# Editing a nanobody against a response regulatory domain-containing protein

Target sequence: MKKKLNCVLLVDDDKGTNFINQMIIKKADVAERIQTVLNGREALDFITNKGKYESAGDVFPQPMLTLLDINMPVMDGWEFLEAYHALEEHQKGKIIIVMLTTSLNPDDKTRAEGISEVSDFKNKPLSHEAFADIIKTHFPECF

Starting nanobody: EVQLVESGGGLVQAGGSLRLSCVASGISFFPIGVAWYRQPPGNERDWVATIYGDDTEAADSVKGRFTVSRDNAKNTLYLQMNSLEPEDTATYYCWDYDLEIWGQGTLVTVSS

The target site combines a helical stretch carrying F19, I20, M23, I24 and K27 with loops around D14, T102 and P125, and the nearby H128. Numbering runs sequentially along each chain rather than following an antibody scheme. All structures and effects come from computer prediction, not measurement. Each step edits the baseline, the best binder so far.

## Step 1: E57D/D98F

Binder E57 in CDR2 rests on target F19, while D98 in CDR3 hydrogen-bonds to target H128. What do a shorter acid and an aromatic ring do?

Result: The pair is expected to help and becomes the baseline. The binder shifts, F98 packs on target P125, D57 stays against target F19, and framework Y37 hydrogen-bonds to target D14. Burying the ring may contribute, though neither edit is isolated.

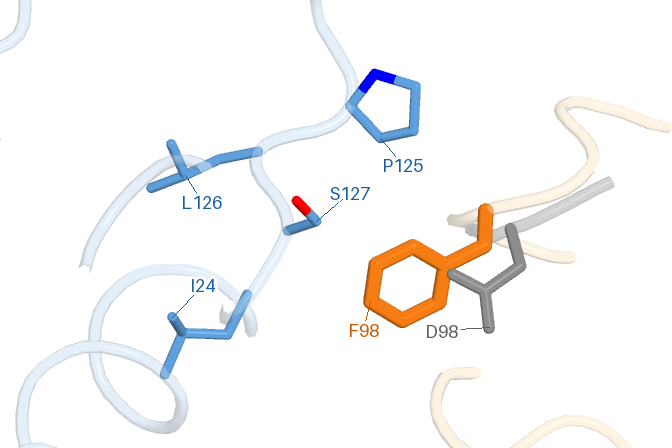
D98F near target I24, P125, L126 and S127, with the old side chain gray (overlaid on the new pose), the new one orange and target residues blue. Each close-up shows one of several predicted models, with close polar atoms joined by dashes; some don't hold up in repeat predictions, and the text doesn't count them.

## Step 2: D57Y/Y97W

Binder D57 touches target F19. In CDR3, Y97 contacts target T17, I20 and P125 and hydrogen-bonds to N21 and the L126 backbone. How do larger, aromatic replacements fare?

Result: They are predicted to be very damaging. No reliable binding pose emerges, perhaps because of the added bulk.

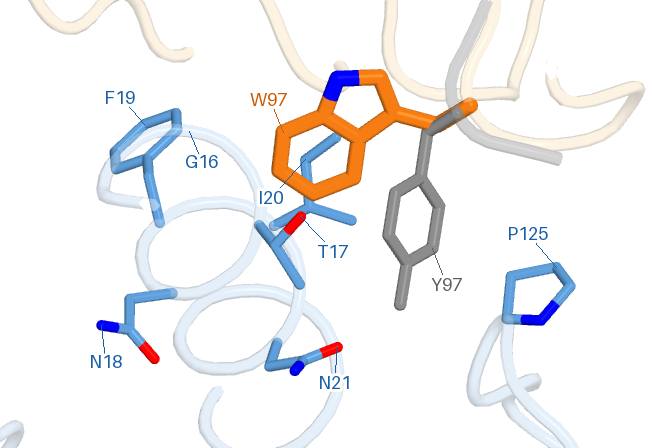
Y97W overlaid on the earlier pose, near target T17, I20, N21 and P125.

## Step 3: D55M/T56I

In CDR2, D55 lies against target M23 and T56 grazes target F19. What if both become hydrophobic?

Result: This is expected to hurt badly. The binder cannot be placed confidently, so no contacts explain the loss.

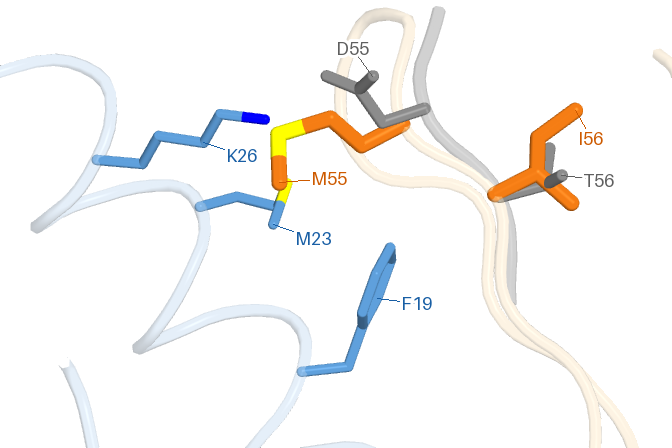
D55M/T56I overlaid on the earlier pose, near target F19, M23 and K26.

## Step 4: Y52F

Y52 in CDR2 covers target I20, M23 and I24 and hydrogen-bonds to H128. Does its hydroxyl matter?

Result: Removing it is predicted to be very harmful, leaving the pose uncertain. Phenylalanine keeps the ring, so the lost bond to target H128 is the likely cause.

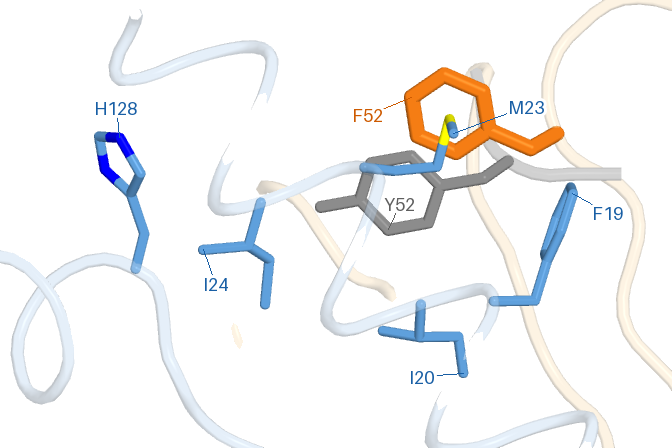
Y52F beside target I20, M23, I24 and H128.

## Step 5: D55I/F98D

Binder D55 touches target M23, and F98 touches target P125. What follows from removing one acid and restoring the other?

Result: The exchange is expected to hurt. In a shifted pose, I55 meets target F19, and D98 forms a salt bridge with target K27 and a hydrogen bond to H128. These gains apparently fail to offset losses such as binder Y37's bond to target D14.

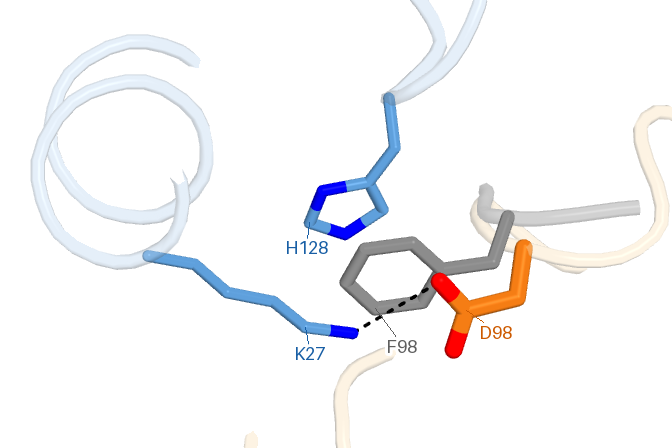
F98D near target K27 and H128, with the old binder overlaid on the new pose.

## Step 6: Y52L/D57Y

Binder Y52 spans target I20, M23, I24 and H128, while D57 sits on target F19. Can leucine and tyrosine take over?

Result: Together they are predicted to be highly damaging, with no dependable pose. Leucine cannot hydrogen-bond to target H128, although Y57 may share the blame.

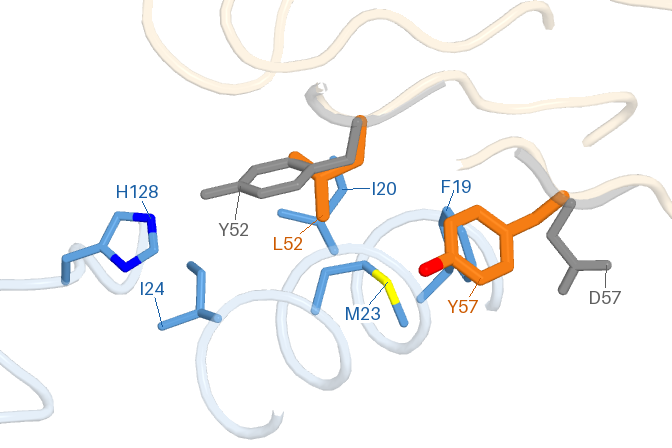
Y52L/D57Y overlaid on the earlier pose, near target F19, I20, M23, I24 and H128.

## Step 7: T50N/E100D

T50 in CDR2 packs against target F19 and I20, and E100 in CDR3 brushes target K124 and P125. What do an amide and a shorter acid change?

Result: They are expected to hurt greatly, and the pose is unresolved. Asparagine may suit the hydrophobic patch less than methyl-bearing threonine, but the edits cannot be separated.

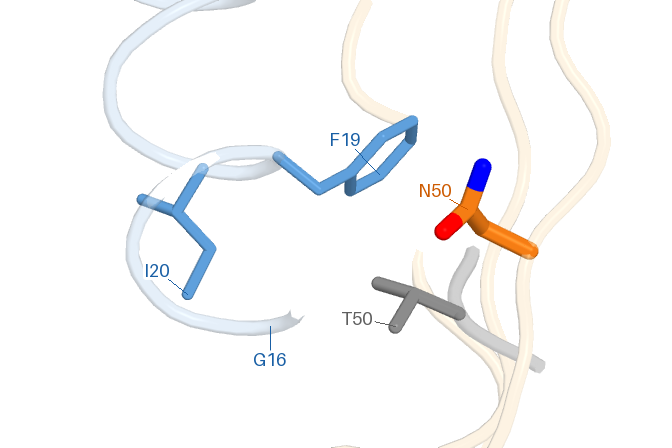
T50N beside target G16, F19 and I20.

## Step 8: G33A

G33 in CDR1 only just reaches target I20. What does adding a methyl group do?

Result: The edit is predicted to be helpful and joins the baseline. A33 packs against target I20, probably filling a small gap.

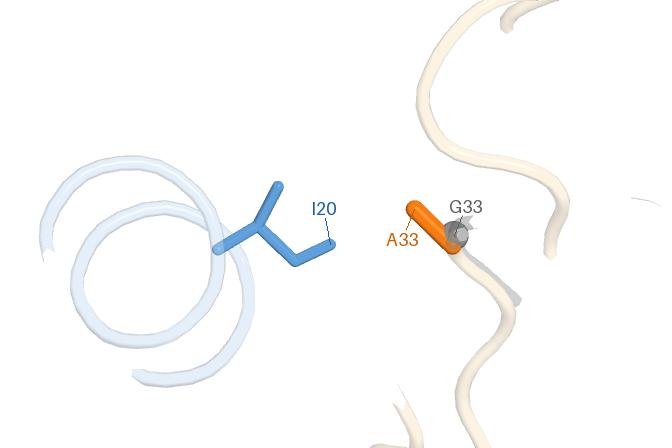
G33A beside target I20.

## Step 9: Y97A/E100G

Binder Y97 contacts target I20 and P125 and bonds to N21 and the L126 backbone. Binder E100 also leans on target P125. What happens when both are trimmed?

Result: Trimming is predicted to be harmful. The pose moves, A97 makes a backbone hydrogen bond with target H128, and G100 skims target S127. Losing the ring's packing, along with binder A33's contact with target I20, plausibly contributes.

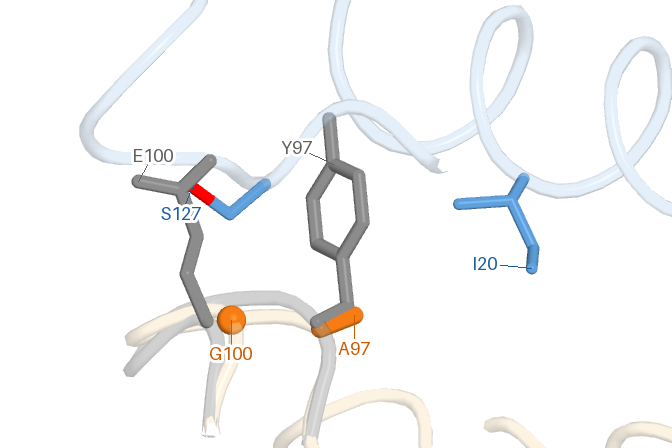
Y97A/E100G near target I20 and S127, with the old binder overlaid on the new pose.

## Step 10: D55G/F98W

Binder D55 rests on target M23, while F98 lightly touches target I24 and P125 through H128. How does shrinking one and enlarging the other fare?

Result: The combination is expected to hurt severely, yielding no trustworthy pose. Glycine may loosen CDR2, or tryptophan may crowd the target.

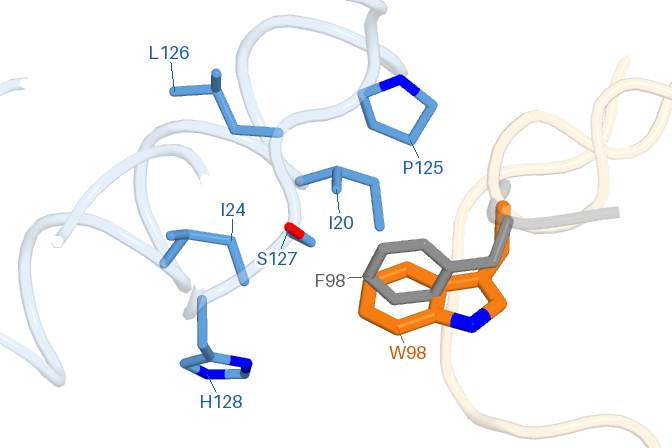
F98W near target I20, I24 and P125 through H128.

## Step 11: Y97R

Binder Y97 packs against target I20 and P125 while bonding to N21 and L126. Can arginine do the same job?

Result: Arginine is predicted to be very damaging, and the binder's placement becomes unclear. A flexible, charged side chain probably suits these nonpolar neighbours poorly.

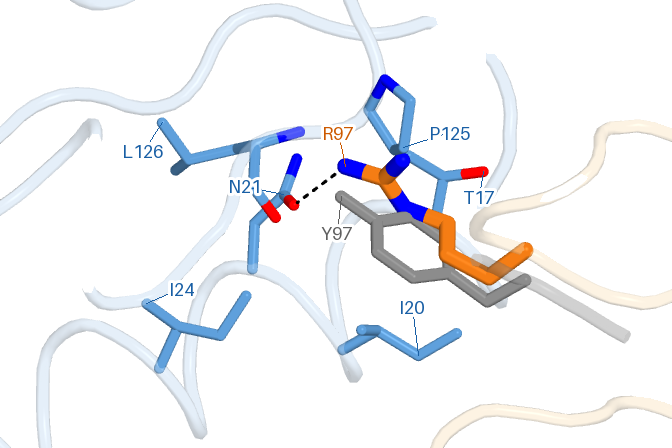
Y97R near target I20, N21, P125 and L126.

## Step 12: Y52F/G53E

Binder Y52 contacts target I20, M23, I24 and K27 and bonds to H128. Its CDR2 neighbour G53 has no steady contact. What if the hydroxyl goes and an acid arrives next door?

Result: This pair is predicted to be advantageous and is carried forward. F52 keeps the hydrophobic packing, while E53 forms a salt bridge with target K27 and a hydrogen bond to H128. Binder D55 also pairs with target K27. Since Y52F alone fares badly on an earlier baseline, E53 likely takes over the hydroxyl's role.

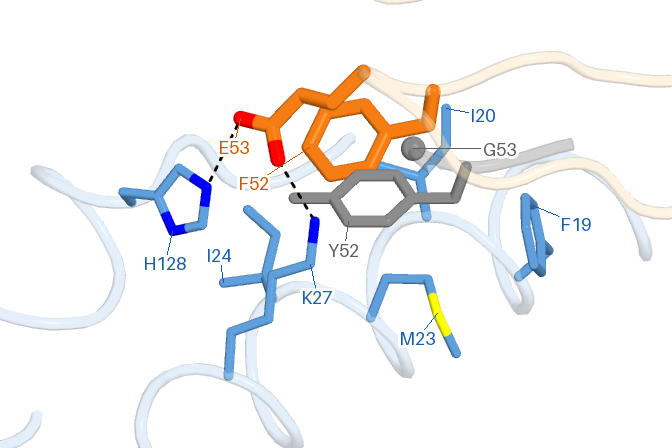
Y52F/G53E beside target I20, M23, I24, K27 and H128.

## Step 13: A33L/D57E

Binder A33 now only grazes target I20, and D57 lies on target F19. What comes of lengthening both?

Result: The longer pair is predicted to be very harmful, with no convincing pose. E57 fits in the starting design, so crowding by leucine seems the likelier cause.

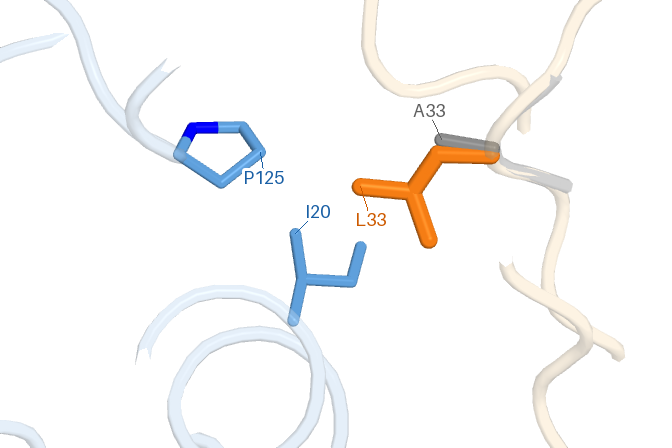
A33L overlaid on the earlier pose, near target I20 and P125.

## Step 14: F52M

Binder F52 covers target I20, M23 and I24. Can flexible methionine substitute?

Result: Methionine is expected to hurt. It keeps target M23 and I24 but loses I20, and the binder's E53 bond to target H128 and D55 bridge to target K27 disappear. The ring may hold these neighbours in position.

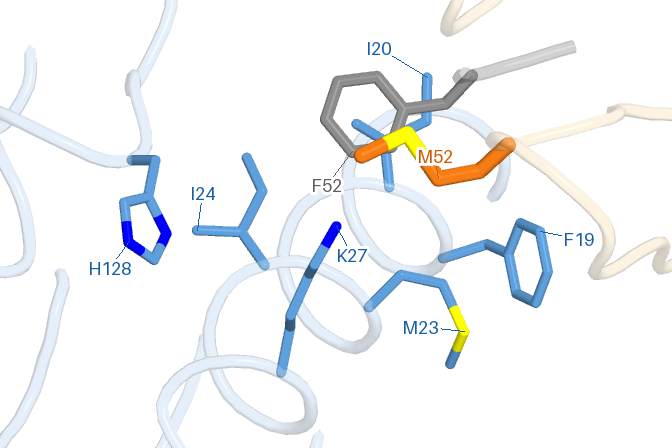
F52M beside target I20, M23, I24, K27 and H128.

## Step 15: D55I

Binder D55 touches target M23 and pairs with K27. What does isoleucine do on its own?

Result: It is predicted to be highly damaging. I55 packs on target F19 and M23, but its salt bridge is gone, as is binder E53's bond to target H128. Extra hydrophobic contact apparently cannot replace this polar network.

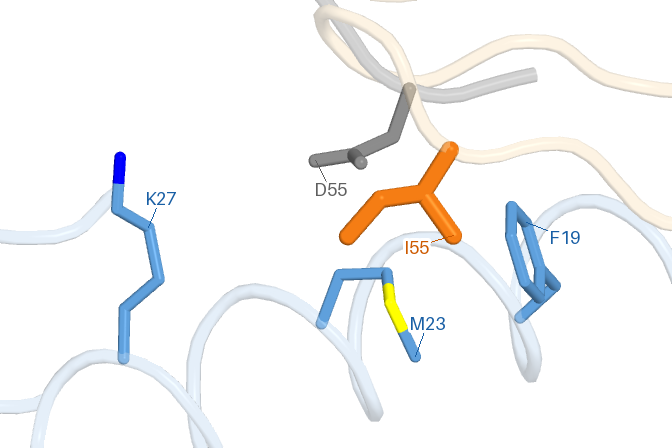
D55I beside target F19, M23 and K27.

## Step 16: F52V

The ring of binder F52 lies across target I20, M23 and I24. How does small, branched valine compare?

Result: Valine is expected to hurt a great deal. It touches target F19, I20 and M23 but misses I24, and the same polar links vanish as with methionine. Hydrophobicity without the ring's shape seems insufficient.

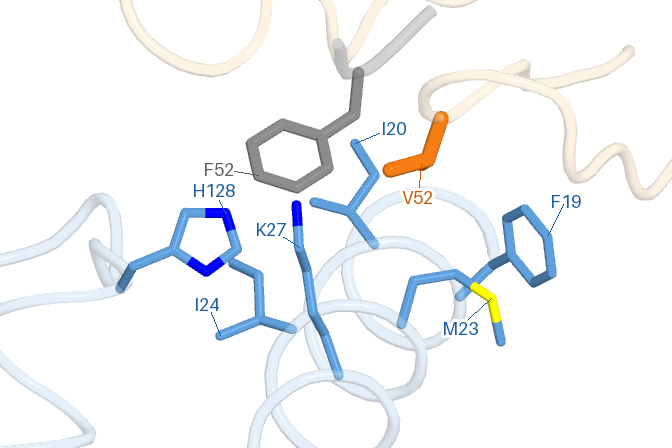
F52V beside target F19, I20, M23 and I24.

## Step 17: D55N/D57G

Binder D55 contacts target M23 and K27, and D57 contacts target F19. Are these acids needed?

Result: Their replacement is predicted to be tolerated, with little change, and the baseline stays. N55 still packs on target M23, while framework W47 meets target F19, perhaps compensating for G57's faint contact. Both salt bridges to target K27 disappear, suggesting they matter less than the retained bond to H128.

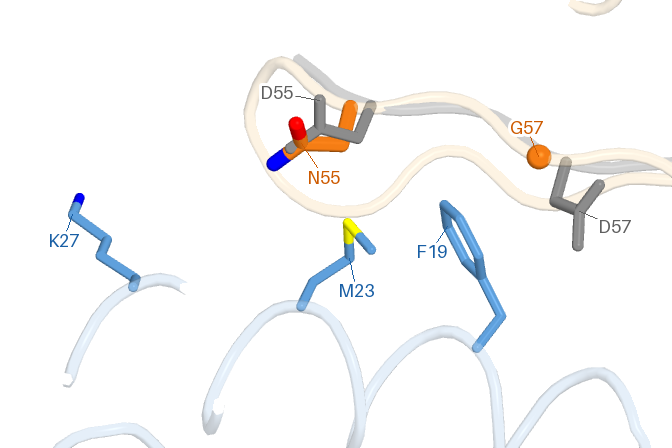
D55N/D57G beside target F19, M23 and K27.

## The final design and what the target wants

The best design carries G33A/Y52F/G53E/E57D/D98F and is predicted to bind far better than the start.

Final sequence: EVQLVESGGGLVQAGGSLRLSCVASGISFFPIAVAWYRQPPGNERDWVATIFEDDTDAADSVKGRFTVSRDNAKNTLYLQMNSLEPEDTATYYCWDYFLEIWGQGTLVTVSS

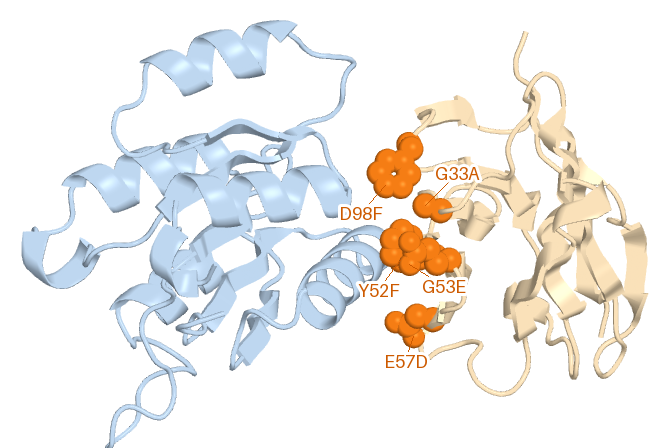
The final complex, with the target pale blue, the binder pale orange and side chains that differ from the start as orange spheres.

The predictions favor aromatic rings at binder position 52, over target I20, M23 and I24, and at 97 and 98, around target P125. They also favor a hydrogen-bond partner for target H128, supplied by binder Y52 or E53. Alanine suits binder position 33, and a small polar residue suits 55, where charge appears optional. Binder T50 and D57 cover target F19, while Y37, W47 and E100 reach target D14, K15 and S103 respectively.

The predictions argue against nonaromatic residues at 52, isoleucine at 55, arginine at 97 and leaving target H128 without a partner. Bulkier residues at 33, 57, 97 and 98 also look risky, though that evidence comes only from paired edits.